# Exploring Antibody Substitutions Against Translation Initiation Factor IF-1

The target is translation initiation factor IF-1 from Cereibacter sphaeroides.

Target sequence (residues written without a prefix): MAKEDTLEFPGVVKELLPNATFRVELDNGHELIAVMAGKMRKNRIRVLAGDKVQVEMTPYDLSKGRINYRFK

Starting antibody Fv (heavy chain H: and light chain L:, each numbered sequentially): VH: QVQLVQSGAEVKKPGASVKVSCKASGYISANDQINWVRQATGQGLEWMGWMTLLDGLTGYAQKFQGRVTMTRNTSISTAYMELSSLRSEDTAVYYCARIYVSDGPEKYLIMDVWGQGTTVTVSS VL: QSVLTQPPSVSAAPGQKVTISCSGSSSIIGKNEVYWYQQLPGTAPKLLIYSNNNRQSGIPDRFSGSKSGTSATLGITGLQTGDEADYYCGTLIKKGNLWLVFGGGTKLTVL

Folding the sequences together gives this model.
């Protein structure tokens, strides 16, 4: 897989899950399981249920993603 | 194994909208996408956008943003493309096509199955 | 304006070889996968080659694809009259959003 094959979509965190994962619902209703991007973890950014986020995903597996931004 | 069957030809006036359907048969996975591509007479292929059939995630080509809407009805495995504010230059054959993710250790995005095409004529 | 440039036509006799080029930028062709399609008159496009050089199932091995730098090439050997068609390259860009760009097409005439 090419390392820059990423799609980006906005969504809302619906649920905090074990092992630092999150259930996220994209604006169109699509759900996925996401982790926080390393940059956000390094900056100790908290993500809670109800937060608006941007998720990067690979077109090869739309069930998984990475939260790379939290909107205000 | 997967087949895409599109709705029939349409004749429209400028300013109207057209909605083309694309019914999928056979196995469809959550990662499968329906893409829409059009071709004016004697011209090349022009991509319009994509939508996942099962959950409706979309991406539209910039040229069509604001005029195109892609929807689906999952109970009948049918995708729709609606193009509004039609002009004579929108006269074309409109195709739907599937992209799927290949099985195996290396993953490929493969656009292999195309519908038969739907002719849309926009004339005053 | 073409992001992907193809010659408008090529021709060769039955049994011969022909190549069809698809030129773009390093940011387009160099970074993304190239696809090749055959479109017989009055029909939908048919996938020949995906991801630069992989033949789709059912495509004879006389069709081949390759890519270097800013260019991709479709090769067809052992030409048959049934190969007379329009051929399109396409590239699938996977950054930010998923989008597809097609070349202008090449008409192959088999003389």
């Amino acid at each position: 897989m090419a390392k820059e094959d990423t799609l980006e979509f906005p969504g809302v965190v619906k649920e905090l899950l074990p092992n630092a994962t999150f259930r996220v619902e994209l604006d169109n209703g699509h759900e996925l399981i996401a982790v926080m991007a390393g940059k956000m973890r390094k900056n100790r950014i908290r993500v809670l249920a109800g937060d608006k986020v941007q998720v990067e995903m690979t077109p090869y597996d739309l069930s998984k993603g990475r939260i790379n931004y939290r909107f205000k | 194994q997967v087949q895409l069957v599109q709705s029939g030809a349409e004749v429209k006036k400028p300013g109207a909208s057209v909605k083309v359907s694309c019914k999928a048969s056979g196995y469809i996975s959550a990662n499968d996408q329906i893409n829409w591509v059009r071709q004016a007479t004697g011209q090349g292929l022009e991509w319009m956008g994509w939508m996942t059939l099962l959950d409706g995630l979309t991406g539209y080509a910039q040229k069509f943003q604001g005029r195109v809407t892609m929807t689906r009805n999952t109970s009948i495995s049918t995708a729709y493309m609606e193009l509004s504010s039609l002009r004579s230059e929108d006269t074309a054959v409109y195709y739907c096509a599937r992209i799927y993710v290949s099985d195996g250790p290396e993953k490929y995005l493969i656009m292999d199955v195309w519908g038969q095409g739907t002719t849309v004529t926009v004339s005053s | 304006q073409s992001v992907l440039t193809q010659p408008p036509s090529v021709s060769a006799a039955p049994g011969q070889k022909v190549t069809i080029s698809c030129s773009g930028s390093s940011s387009i062709i160099g970074k993304n996968e190239v696809y090749w399609y055959q479109q017989l008159p009055g029909t939908a496009p048919k996938l020949l080659i995906y991801s630069n050089n992989n033949r789709q199932s059912g495509i004879p091995d006389r069709f081949s694809g390759s890519k270097s730098g800013t260019s991709a090439t479709l090769g067809i050997t052992g030409l048959q009259t049934g190969d007379e068609a329009d051929y399109y390259c396409g590239t699938l860009i996977k950054k930010g959003n998923l989008w597809l760009v097609f070349g202008g097409g090449t008409k192959l005439t088999v003389l």

All structures and binding effects here are computed by a model rather than measured.

## L:K95R

L:K95 in CDR-L3 only grazes target E4 and T6. What happens when arginine supplies its positive charge?

Prediction: The variant performs much like the parent sequence in silico and is not kept. Arginine merely brushes T6, and a new salt bridge between L:E33 and K3 brings no evident benefit.

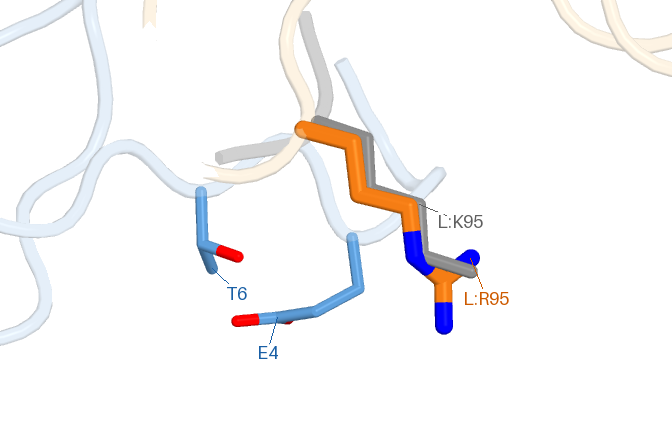
L:K95R beside E4 and T6, with the old side chain gray, the new one orange and target residues blue. In every panel, a dashed line is a polar contact in that particular model; the text goes by what most predictions agree on, which may be fewer bonds.

## L:K94Y

L:K94 in CDR-L3 lies against D5 and P59, forms a salt bridge with D5, and hydrogen-bonds to Y60 and, backbone to backbone, to T6. How does tyrosine fare here?

Prediction: It is predicted to bind far worse. No reliable pose emerges, so a poor fit for the bulky ring is only an inference.

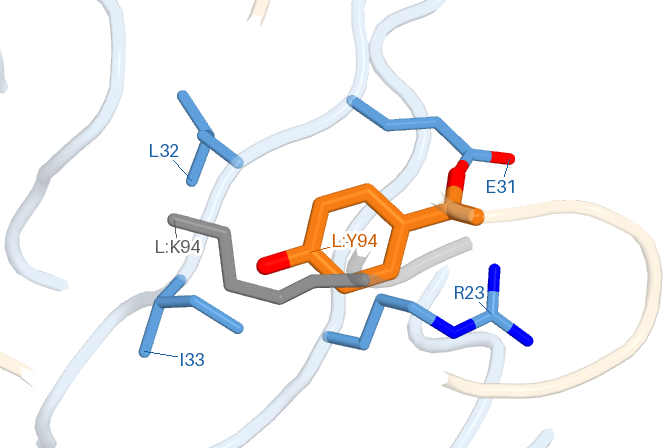
L:K94Y with target R23, E31, L32 and I33, the old binder overlaid on the new pose.

## H:V101Y

H:V101 in CDR-H3 rests against Y60. What if a tyrosine faces that target ring?

Prediction: The variant underperforms severely in silico, and its placement is uncertain. Aromatic rings can stack, but the space that holds valine may be too small for one.

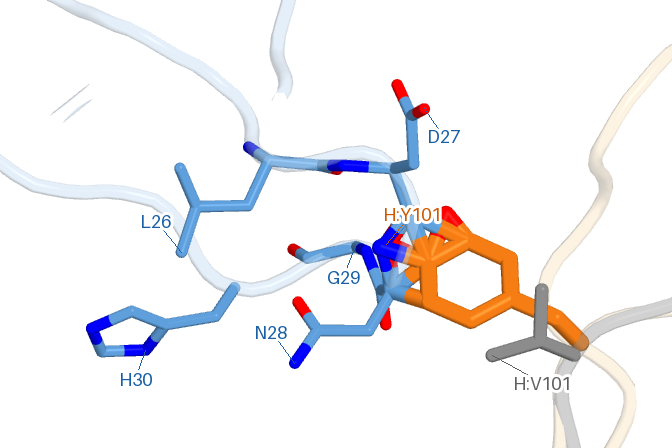
H:V101Y with target L26 through H30, the old binder overlaid on the new pose.

## H:T52D

H:T52 in CDR-H2 makes only glancing contact with L62. How does aspartate compare?

Prediction: Binding is predicted to be far worse, with no dependable pose. A plausible cause is the cost of stripping water from a carboxylate beside a hydrophobic leucine.

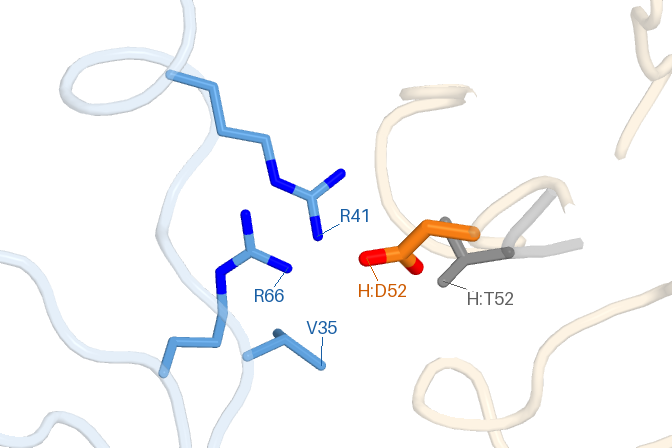
H:T52D with target V35, R41 and R66, the old binder overlaid on the new pose.

## H:L53E

H:L53 in CDR-H2 has no consistent target contact. Does a negatively charged glutamate matter here?

Prediction: Modelled binding is about the same, and the parent sequence stays. H:N31 gains packing with D61 and H:T58 a backbone hydrogen bond to N28, but glutamate finds no steady partner and probably remains solvated.

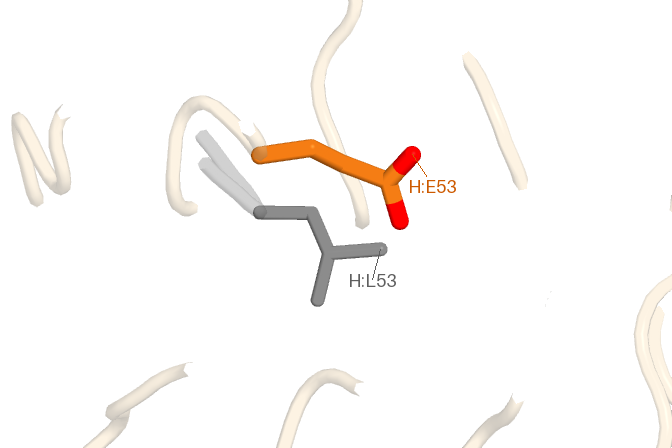
H:L53E, with no target residue near enough to draw.

## H:T52M

H:T52 sits just within reach of L62. What does the longer, hydrophobic methionine do?

Prediction: It underperforms in silico, leaving the pose unresolved. Since aspartate also loses here, the position may favor threonine's compact, branched shape.

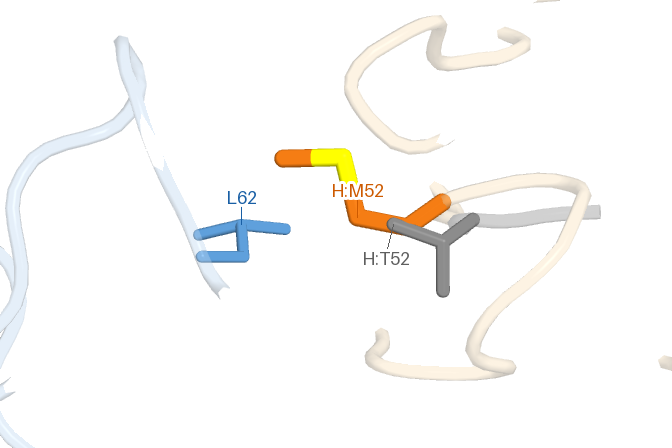
H:T52M beside target L62.

## L:K94H

L:K94 engages D5, T6, P59 and Y60. How does histidine, a smaller ring than tyrosine, suit this spot?

Prediction: The variant is predicted to bind worse, and its contacts cannot be assigned confidently. Both rings may fit less easily than lysine's flexible chain, though the loss of charge is another candidate.

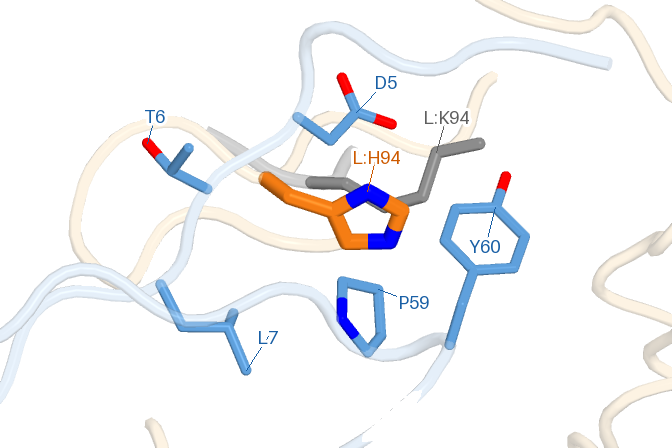
L:K94H among target D5, T6, L7, P59 and Y60.

## H:D55T

H:D55 in CDR-H2 leans on H30 and hydrogen-bonds to it, while its backbone bonds to N28. What follows from a neutral threonine?

Prediction: This variant outperforms the parent sequence in silico and replaces it. Threonine gives up the H30 hydrogen bond but keeps the other contacts, and H:T52 now settles against L62. This patch may prefer an uncharged neighbor.

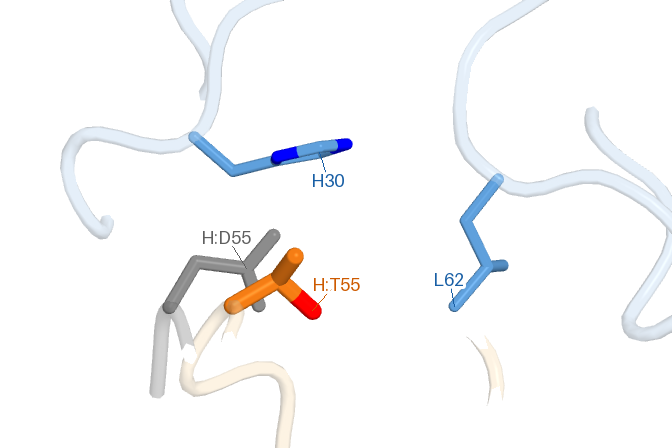
H:D55T beside target H30 and L62.

## L:K95N

In the new parent sequence, L:K95 only skims T6. What changes with a short, neutral asparagine?

Prediction: The two are about level in silico, so lysine stays. Asparagine lightly touches K3, E4 and T6, while L:K94 loses its T6 bond and P59 packing. Charge at L:95 appears to matter little.

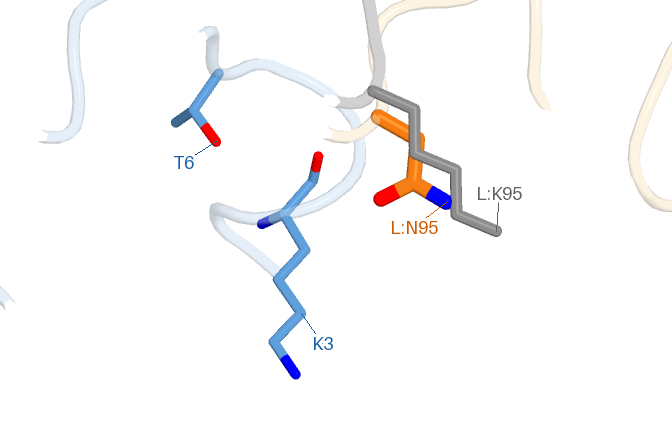
L:K95N beside target K3 and T6.

## H:L54K

H:L54 in CDR-H2 makes no lasting contact with the target. What is the effect of lysine?

Prediction: The variant is predicted to bind worse. Lysine has no steady contact either, but CDR-L3 shifts: L:K94 trades packing with P59 for Y60, L:G96 loses its backbone bond to E8, and L:N97 gains one to T6. Local contacts do not explain the result.

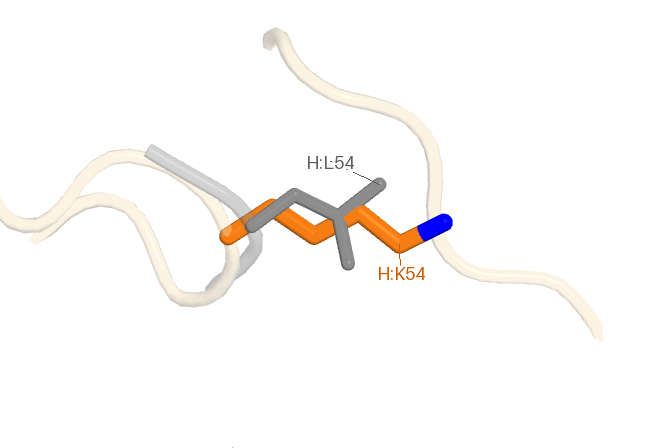
H:L54K, with no target residue near enough to draw.

## L:N32H

L:N32 in CDR-L1 just brushes D5. How does histidine compare?

Prediction: Computed binding is essentially unchanged, and the substitution is set aside. Histidine likewise only brushes D5, suggesting a peripheral position, although the H:T52 packing with L62 and the L:K94 bond to T6 drop out.

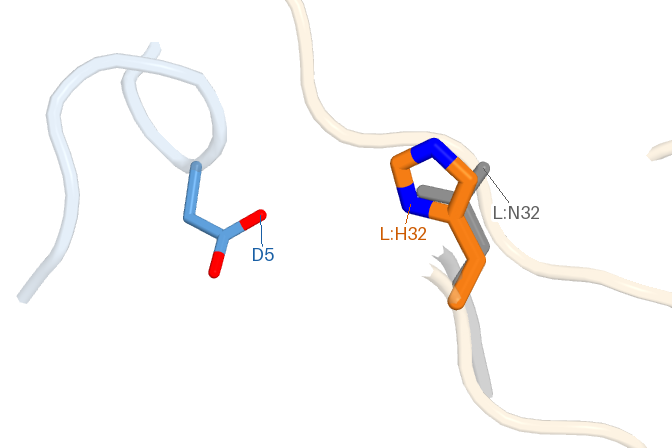
L:N32H beside target D5.

## H:L109W

H:L109 in CDR-H3 nestles against P59 and Y60. What does tryptophan's broader surface do there?

Prediction: It underperforms by a wide margin in silico and yields no trustworthy pose. Leucine probably fills the available space already, leaving little room for an indole.

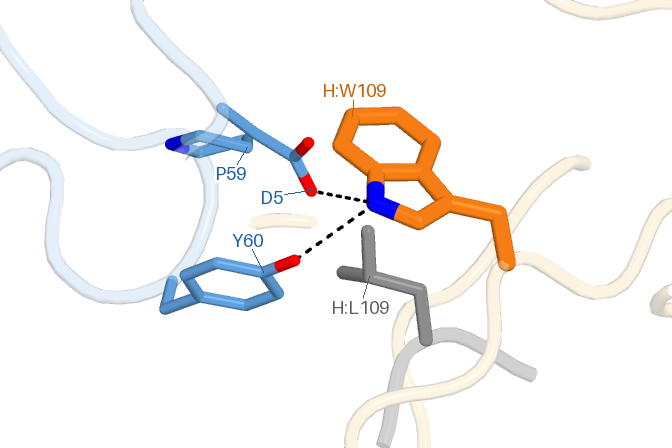
H:L109W with target D5, P59 and Y60.

## H:D103E

H:D103 in CDR-H3 has no regular target partner. Does lengthening it to glutamate make a difference?

Prediction: The variant roughly matches the parent sequence in silico and is not adopted. Glutamate keeps the charge and still makes no steady contact, which likely explains the tie, even though L:K94 loses its hydrogen bond to Y60.

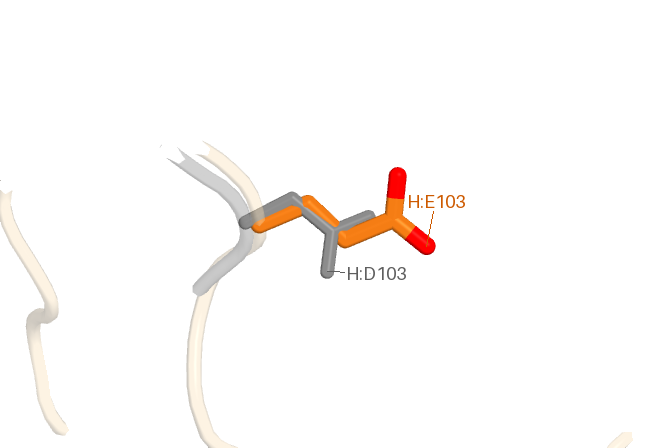
H:D103E, with no target residue near enough to draw.

## H:V101L

H:V101 contacts Y60. What about leucine, also aliphatic but one carbon larger?

Prediction: Leucine is predicted to bind worse. It still meets Y60, and H:L57 gains contact with H30, but H:N31 moves its hydrogen bond from the backbone of L62 to that of P59, and H:T52 loses its L62 packing. Together with the tyrosine result, this suggests a tight size limit.

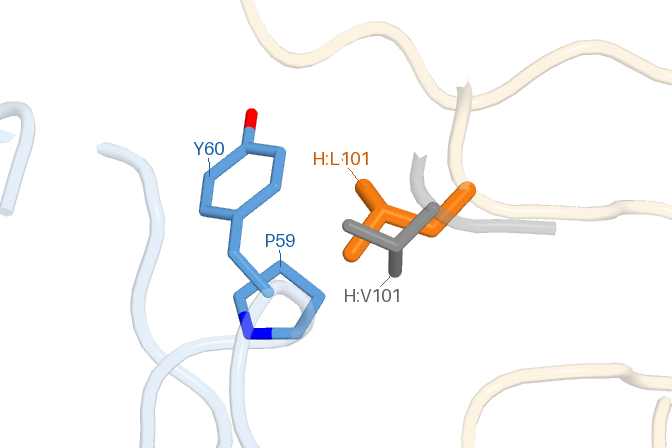
H:V101L beside target P59 and Y60.

## H:K107L

H:K107 in CDR-H3 also lies against Y60. How does an uncharged leucine perform?

Prediction: The variant underperforms heavily in silico. Leucine keeps Y60 and adds packing and a backbone bond with M1. Other contacts appear, including a salt bridge from L:K95 to E4, while packing of H:T52 with L62 and L:K94 with P59 disappears. Gains at a probably flexible terminus may be worth little, but the contacts do not explain so large a drop.

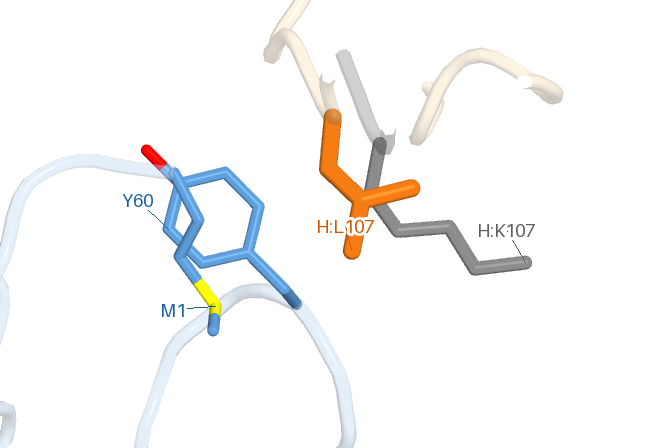
H:K107L with target M1 and Y60.

## L:K94I

In the current parent sequence, L:K94 lies against D5 and P59 and hydrogen-bonds to T6 and Y60, without its earlier salt bridge. What does isoleucine do?

Prediction: The variant is predicted to bind better and becomes the parent sequence, retaining H:D55T. Isoleucine drops the hydrogen bonds and fits against D5, T6, L7 and P59. Charge therefore seems dispensable, and a branched aliphatic chain apparently suits this spot better than the tyrosine or histidine ring.

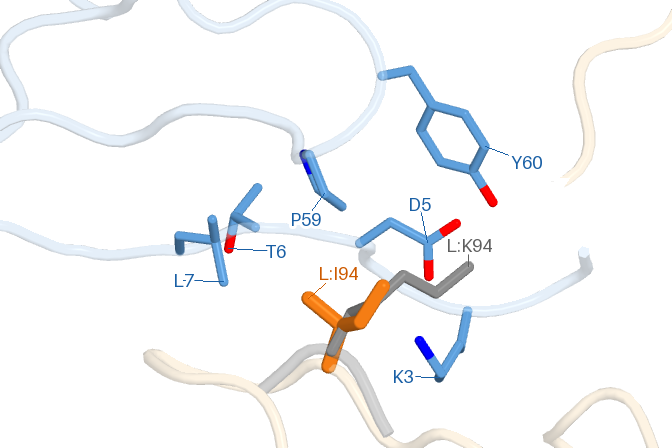
L:K94I among target K3, D5, T6, L7, P59 and Y60.

## H:T55I

H:T55 rests on H30 and bonds to N28 through its backbone. What if isoleucine replaces its hydroxyl with an ethyl group?

Prediction: Isoleucine outperforms threonine in silico and is carried forward. It keeps both contacts and also reaches L62, while H:L57 gains packing with L26 and L:K31 forms a salt bridge to E4. Fuller coverage of the hydrophobic patch is a likely reason.

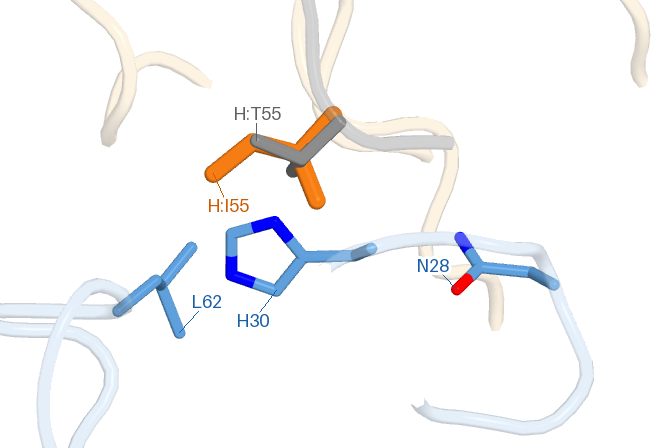
H:T55I with target N28, H30 and L62.

## H:I55A

H:I55 spans H30 and L62, with its backbone bonded to N28. What happens when it is trimmed to alanine?

Prediction: Binding is predicted to be slightly worse. Alanine holds N28 and H30, but neither it nor H:L57 packs against L62 now, and the L:K31 salt bridge is lost. Reaching L62 seems to add a modest benefit.

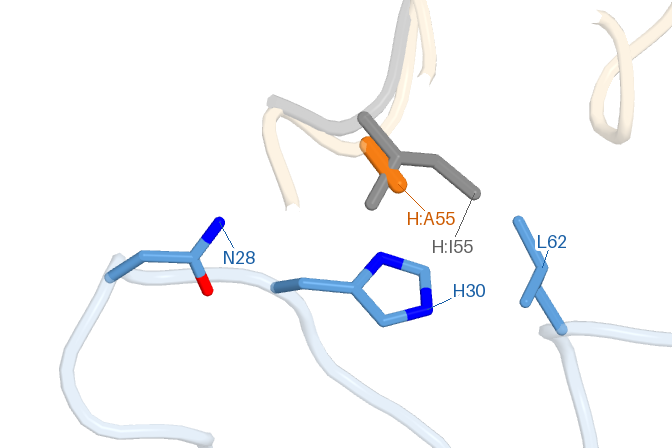
H:I55A with target N28, H30 and L62.

## H:I55Q

H:I55 contacts N28, H30 and L62. How does the polar but neutral glutamine compare?

Prediction: It is about even with isoleucine in silico, so the parent sequence stands. Glutamine preserves those contacts. Nearby, H:N31 gains packing with D61 and L62, H:L57 exchanges L62 for M57, and H:W50 loses F9. Reach and neutrality may matter more here than strict hydrophobicity.

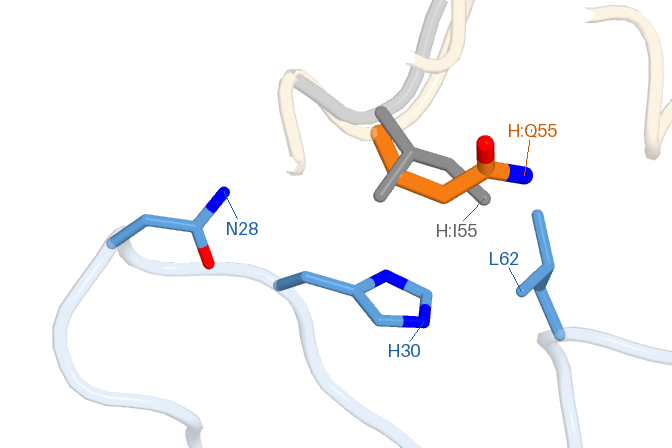
H:I55Q with target N28, H30 and L62.

## H:D55I + L:K94I

The best design overall carries H:D55I + L:K94I, with H:I55 reached by way of threonine. It is predicted to bind far better than the starting antibody, and its interface is modelled with confidence.

Final sequence: VH: QVQLVQSGAEVKKPGASVKVSCKASGYISANDQINWVRQATGQGLEWMGWMTLLIGLTGYAQKFQGRVTMTRNTSISTAYMELSSLRSEDTAVYYCARIYVSDGPEKYLIMDVWGQGTTVTVSS VL: QSVLTQPPSVSAAPGQKVTISCSGSSSIIGKNEVYWYQQLPGTAPKLLIYSNNNRQSGIPDRFSGSKSGTSATLGITGLQTGDEADYYCGTLIIKGNLWLVFGGGTKLTVL

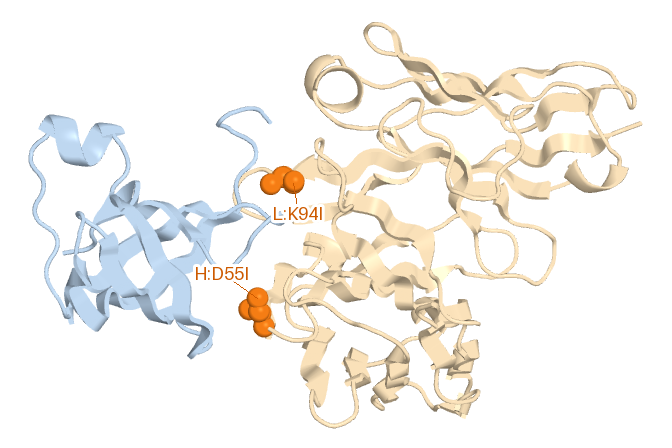
The whole complex, with the target pale blue, the binder pale orange and the H:D55I + L:K94I side chains as orange spheres.

## What this target wants from a binder

The predictions favor close, largely nonpolar packing. At L:94, they prefer a branched aliphatic side chain against target D5, T6, L7 and P59. At H:55, they prefer an uncharged side chain long enough to touch both H30 and L62, such as isoleucine or glutamine.

Around target Y60, they favor keeping the small H:V101, the lysine H:K107 and the medium-sized H:L109, with the compact H:T52 beside L62. The modelled interface also rests on positions that were never varied: H:W50 covers L7 and F9, and H:L57 covers F9, L26 and L62. H:N31, H:G56 and L:G96 supply hydrogen bonds, and L:K31 pairs with E4.

The predictions disfavor tyrosine or histidine at L:94, extra bulk at H:101 or H:109, aspartate or methionine at H:52, leucine at H:107 and lysine at H:54. The substitutions tried at L:32, L:95, H:53 and H:103 make little computed difference.